Side-chain substitutions in a minibinder against a Phytophthora DUF7726 protein

The starting design is a 63-residue minibinder that lays two helices against a DUF7726 domain-containing protein from Phytophthora. All structures and effects described here come from computational prediction, and none has been measured in the laboratory.

Target sequence: MSGPAKGAGNTTLHGASLFFYRREKRAKIEKTTQNSKDKKRKAAEQREEKAKKKKDGLDLLERIEEIELEDENVPVYDDCDDIRQKISEFLGEKIVTQAAFLTALGVSANNLHYFMGIRRGARSGAETVVYRKAYIFFEKKRIIEGGAKTKKRLENEERTGPKGFKADPRPTRRLPW

Starting design: SSDLSEAELDEILELAQRLVRLAFRKYDREMRRSGRRSKRDDERFMRWLRRVVRDFLREDAQQ

This is the structural model for those sequences.
Amino acid sequence: MSGPAKGAGNTTLHGASLFFYRREKRAKIEKTTQNSKDKKRKAAEQREEKAKKKKDGLDLLERIEEIELEDENVPVYDDCDDIRQKISEFLGEKIVTQAAFLTALGVSANNLHYFMGIRRGARSGAETVVYRKAYIFFEKKRIIEGGAKTKKRLENEERTGPKGFKADPRPTRRLPW
Amino acid sequence: SSDLSEAELDEILELAQRLVRLAFRKYDREMRRSGRRSKRDDERFMRWLRRVVRDFLREDAQQ
């Protein structure tokens, strides 16, 4: 480590000032470059985290599809408002896209929009294809995750008995194709 | 950034392939239950599937 040590005050002061100016400018350039590298690294980390979340979401959908309930005979124990809330919360988690969710349910975007747009009511939308299909989806999800039945779910089971809520089956299934 | 690396693009395409397999599994199951499967049903399904993949890729890019 060597510094300039000269006997002339003005000449030494000018040399020292230029030396400190150059060091400060170099440090500023290095700091700016490091900040740019940090931004790129954080952006890459965020993309990797989003990609992992999407992989986990598709893993979940595939595990749900592997569960075989007798879907035609599964009694429904959530009301329509419960199902709308579950859909909103699930999609709000951003672990699957709406396109992936619609695929897992086997319904169209129009089907989902209609059901979600109905005014609140425990039976509002009970005739839709989304109601029963979404219930089955979330029931399979509960089973996979080892989730306990809520107090409201148990009350609904007792109130409705082995048949559950009426989910009026339409003569034709509304497949998205 | 909206620019994707080659590895990120490959990952997104692999996720889309997994979604396609899920869609075919669901389609096959529903067609087996109906007992009927026509060429017209297959064409409708493929058209719907292309829309699903397009929408999936768009939704992924928006996030």

The binder's first helix follows a charged target helix, with Leu15 and Leu22 resting on target Leu58 and Leu61 amid salt bridges. On the second helix, binder Trp48 meets target Thr103, Pro176 and Trp177, while binder Glu59 hydrogen-bonds to the backbone of target Gln98 and Ala99. This design is the first running best.

1. The first variant changes binder Phe45 to Tyr and Phe56 to Tyr; the original rings touch target Trp177 and Thr97, respectively. Predicted affinity is about the same. Both tyrosines keep those partners and Tyr56 also reaches target Ala100, so the hydroxyls seem tolerated but add little.

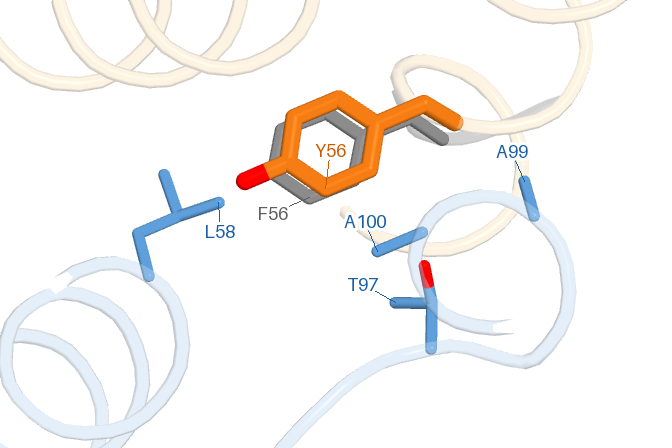
Binder Phe56 to Tyr near target Thr97 and Ala100, with the old side chain gray, the new one orange and target residues blue. In every panel, a dashed line is a polar contact in that particular model; the text follows the consensus of the predictions, so the two can differ.

2. Binder Glu11 to Trp replaces a salt-bridge partner of target Lys55, and Leu19 to Tyr alters a contact with target Ala100 and Thr103. The pair is predicted to weaken binding. Trp11 lies against target Ala51 and Lys55, while Tyr19 trades target Thr103 for Leu58. Tyrosine may fit the leucine's site poorly, but either substitution could be responsible.

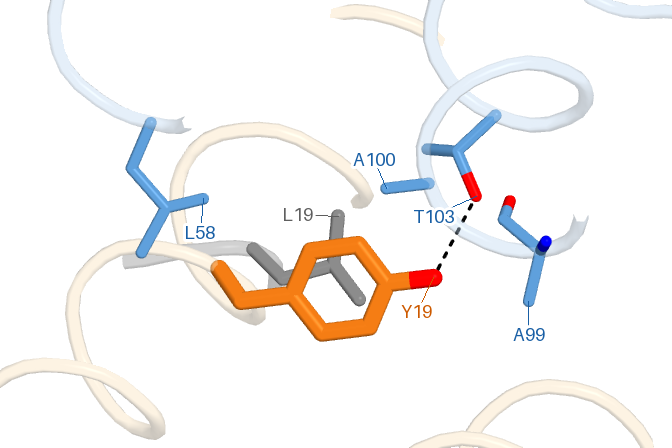
Binder Leu19 to Tyr, with target Leu58, Ala100 and Thr103.

3. Binder Ala23, which grazes target Thr103, goes to Thr, and binder Tyr27, which rests on target Trp177, goes to Ile. The variant scores far below the running best. Both new residues touch the same partners, and binder Glu59 loses a hydrogen bond to target Thr97. These contacts hardly explain so large a drop; two β-branched residues may strain the helix.

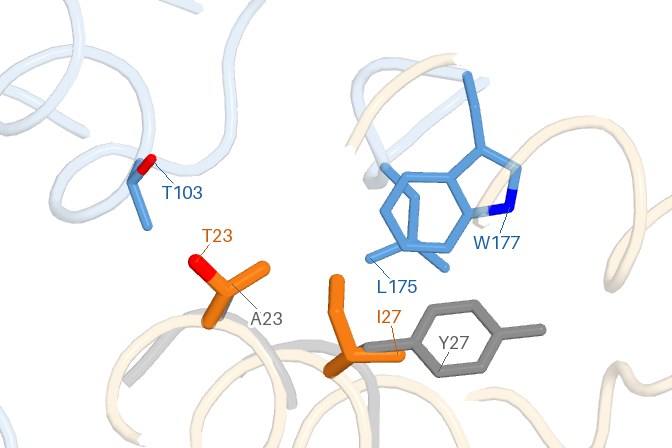
Binder Ala23 to Thr and Tyr27 to Ile, with target Thr103, Leu175 and Trp177.

4. Binder Arg25 to Leu and Phe45 to Trp replace residues lying against target Glu65 and Trp177, respectively. The computed effect is neutral. Leu25 all but leaves Glu65, while Trp45 stays on Trp177, suggesting that the arginine's contact is dispensable and that position 45 has room for a larger ring.

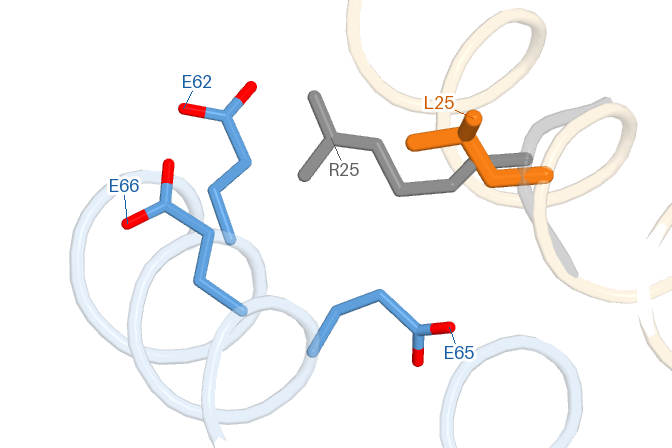
Binder Arg25 to Leu beside target Glu62, Glu65 and Glu66.

5. Binder Phe56 to Glu puts a charge where a ring meets target Thr97. The variant scores about level with the running best. Glu56 forms a salt bridge with target Lys54 and a hydrogen bond to Thr97, but binder Glu59 loses its own bond to that threonine, so gains and losses may cancel.

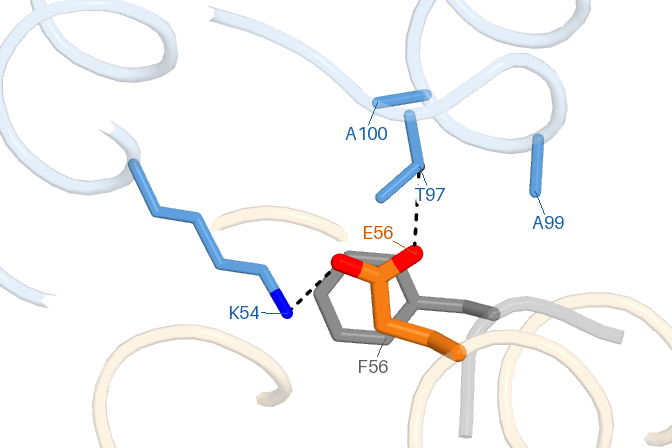
Binder Phe56 to Glu, with target Lys54 and Thr97.

6. Binder Glu30 to Gln removes the charge from a residue touching target Leu175. Predicted binding hardly changes. Glutamine keeps the contact, which probably depends on the side chain's shape more than its charge.

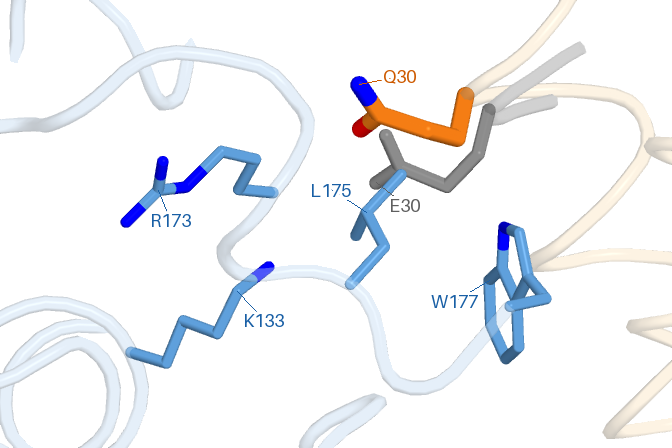
Binder Glu30 to Gln near target Arg173, Leu175 and Trp177.

7. Binder Glu11 to Phe and Lys26 to Trp replace the residues that pair with target Lys55 and Glu65; Lys26 also touches target Gly106 and hydrogen-bonds to the backbone of Ala104. Together they are predicted to strengthen binding, and the variant succeeds the starting design as the running best. The binder shifts, placing Phe11 on target Ala51 and Lys55, and Trp26 on target Gly106 and Pro176 with a hydrogen bond to the Thr103 backbone. Covering surface with rings may be worth more than the lost salt bridges, though neither substitution can be credited alone.

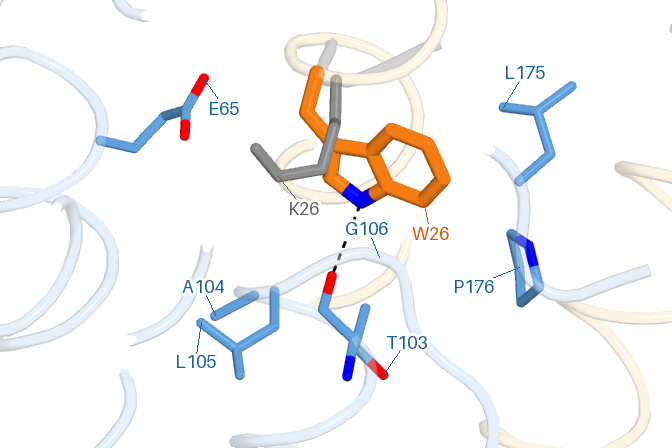
Binder Lys26 to Trp, with target Glu65, Thr103, Gly106 and Pro176.

8. Binder Asp60 to Met changes a residue that, in the running best, touches target Lys54 without forming a salt bridge. The substitution is computed to be favorable and is carried forward. Met60 spans target Lys54 and Thr97, and binder Phe56 regains a contact with Thr97 lost in the previous variant. A longer, nonpolar side chain plausibly suits the lysine's hydrocarbon stem and the threonine's methyl group.

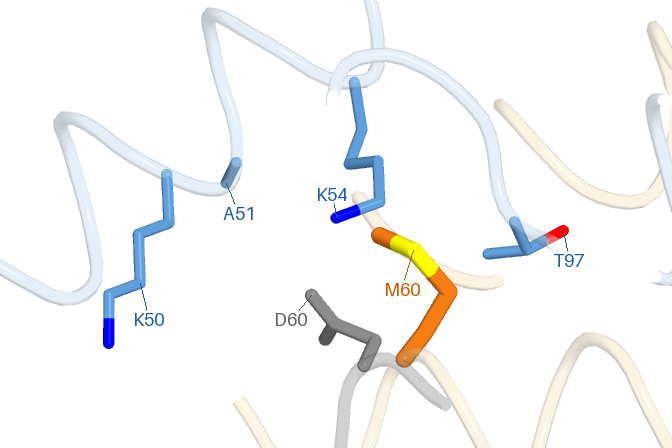
Binder Asp60 to Met, with target Lys50, Lys54 and Thr97.

9. Binder Arg29 to Asn shortens a residue that forms salt bridges with target Glu65 and Glu68 and bonds to the Glu65 backbone, but lies near target Lys140. Predicted affinity stays much as it was. Asn29 makes only a hydrogen bond to Glu65; relief from the lysine's repulsion may offset the lost attraction.

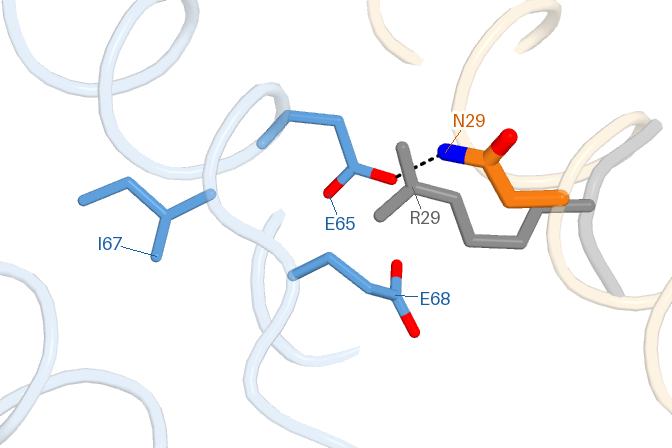
Binder Arg29 to Asn beside target Glu65 and Glu68.

10. Binder Arg33 to Asp reverses a charge that only brushes target Asp71 and Glu72. The result is on a par with the running best. Asp33 finds no lasting partner, as might be expected at the rim of an interface.

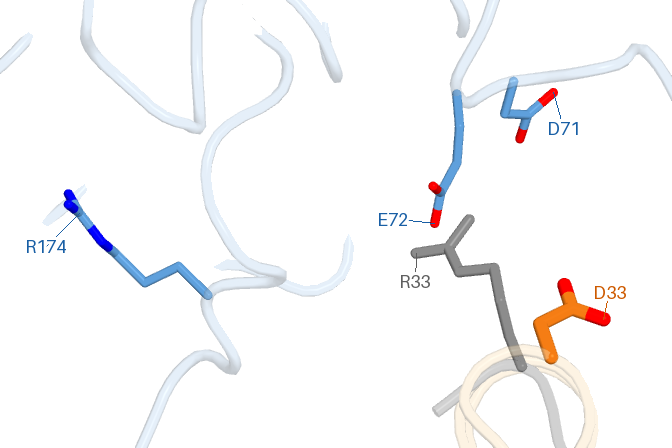
Binder Arg33 to Asp, with target Asp71, Glu72 and Arg174.

11. Binder Val52 to Ile adds one carbon to a side chain that scarcely reaches target Ala99 and Thr103. Predicted affinity is higher, and Ile52 joins the running best. It settles against target Ala99 and Leu102, while binder Trp48 gains a hydrogen bond to the backbone of target Val107. The extra carbon appears to fill a small hydrophobic gap.

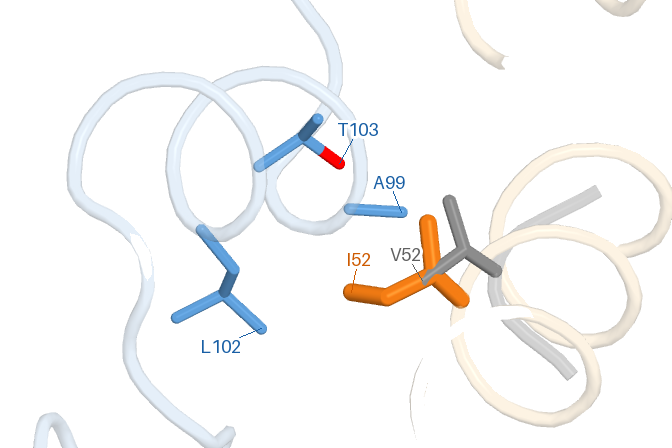
Binder Val52 to Ile, with target Ala99, Leu102 and Thr103.

12. Binder Glu59 to Trp replaces the residue that lies on target Thr97 and Gln98 and bonds to the backbone of Gln98 and Ala99. This is predicted to weaken binding greatly. Trp59 touches target Lys54 and Thr97 but makes neither hydrogen bond. Exposed backbone NH groups at the start of a helix suit a carboxylate, so the glutamate probably caps this target helix in a way tryptophan cannot.

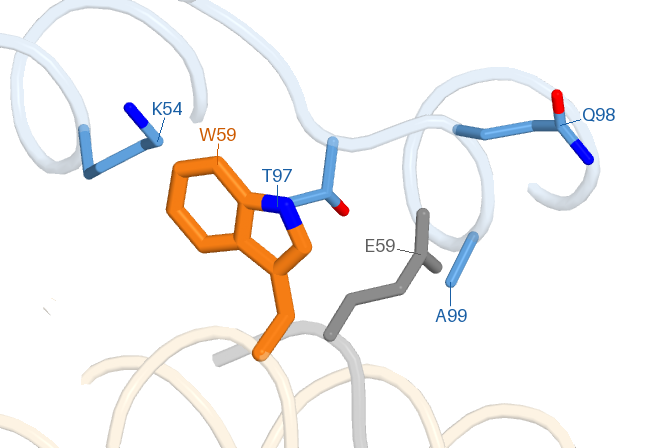
Binder Glu59 to Trp, with target Lys54, Thr97, Gln98 and Ala99.

13. Binder Glu8 to Pro replaces the salt-bridge partner of target Arg47, and Glu59 to Met replaces the residue bonded to target Gln98 and Ala99. The combination is computed to be strongly unfavorable. Pro8 makes no stable contact, and Met59 only skims target Thr97. Loss of the cap fits both substitutions at position 59, although here the missing salt bridge or a proline-distorted helix could contribute.

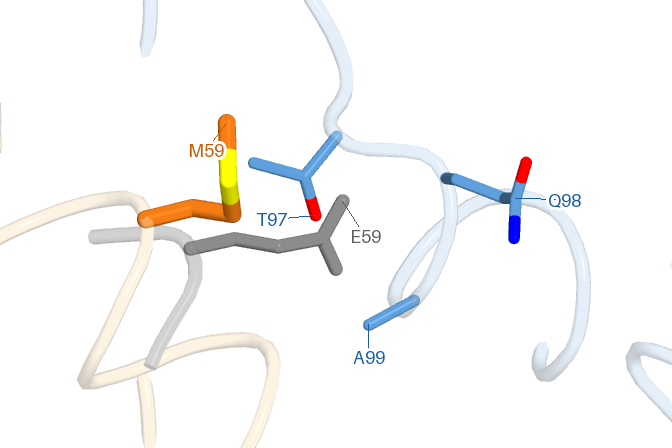
Binder Glu59 to Met, with target Thr97, Gln98 and Ala99.

14. Binder Arg44 to Glu reverses the charge of a residue leaning on target Trp177. Little changes in predicted affinity. Glu44 largely withdraws from the ring, which suggests that this contact contributes little.

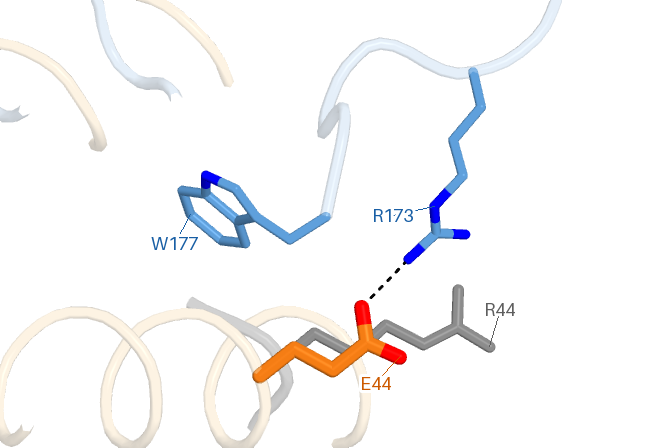
Binder Arg44 to Glu near target Arg173 and Trp177.

15. Binder Ile52 to Phe enlarges the side chain facing target Ala99 and Leu102. Predicted affinity is much lower. Phe52 keeps both partners and adds target Ser108, but binder Trp48 and Glu59 lose their hydrogen bonds to the backbone of target Val107 and Gln98, respectively. Where isoleucine fills the gap, the ring probably overfills it and displaces its neighbors.

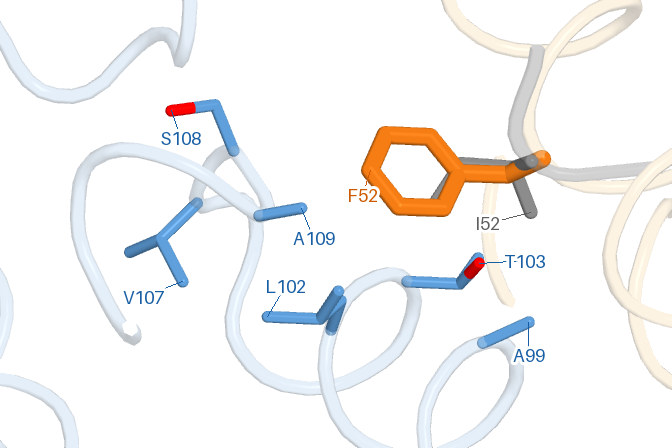
Binder Ile52 to Phe, with target Ala99, Leu102, Val107 and Ser108.

16. Binder Asp41 to Ala and Arg44 to Ala trim one residue with no persistent target contact and another that touches target Trp177. The pair is computed to be neutral and is not carried forward. Ala44 still meets the ring and Ala41 just reaches it, so neither charged side chain appears necessary.

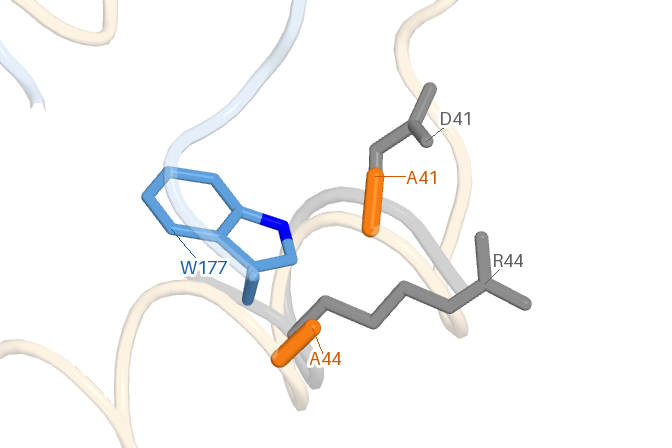
Binder Asp41 to Ala and Arg44 to Ala beside target Trp177.

The best design overall is variant 11, which carries Glu11 to Phe, Lys26 to Trp, Val52 to Ile and Asp60 to Met. It scores far above the starting design, and its interface is predicted with confidence.

Final design: SSDLSEAELDFILELAQRLVRLAFRWYDREMRRSGRRSKRDDERFMRWLRRIVRDFLREMAQQ

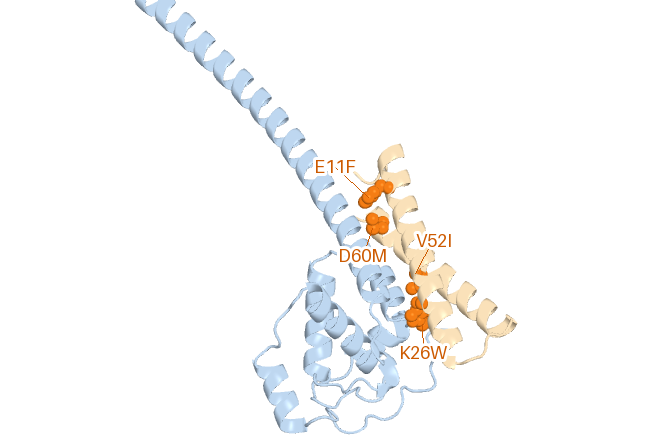
The final complex, with the target pale blue, the binder pale orange and the side chains that differ from the start as orange spheres.

On the binder's second helix, the predictions favor a glutamate at position 59 to bond with the backbone of target Gln98 and Ala99, and a flexible nonpolar methionine at 60 against target Lys54 and Thr97. Position 52 calls for a closely sized hydrophobic residue against target Ala99 and Leu102, with isoleucine preferred to valine. On the first helix, aromatic residues at 11 and 26 are favored as a pair, facing target Ala51 and the patch formed by Gly106 and Trp177. Binder Leu15, Arg18, Leu22 and Trp48 also sit centrally in the modelled interface, though no variant tests them.

The predictions disfavor trading binder Glu59 for a hydrophobic residue or crowding position 52 with phenylalanine. They also disfavor Trp11 with Tyr19, and Thr23 with Ile27, while proline at 8 remains suspect. Binder positions 25, 29, 30, 33, 41, 44, 45 and 56 accept the substitutions tried with little computed gain or loss.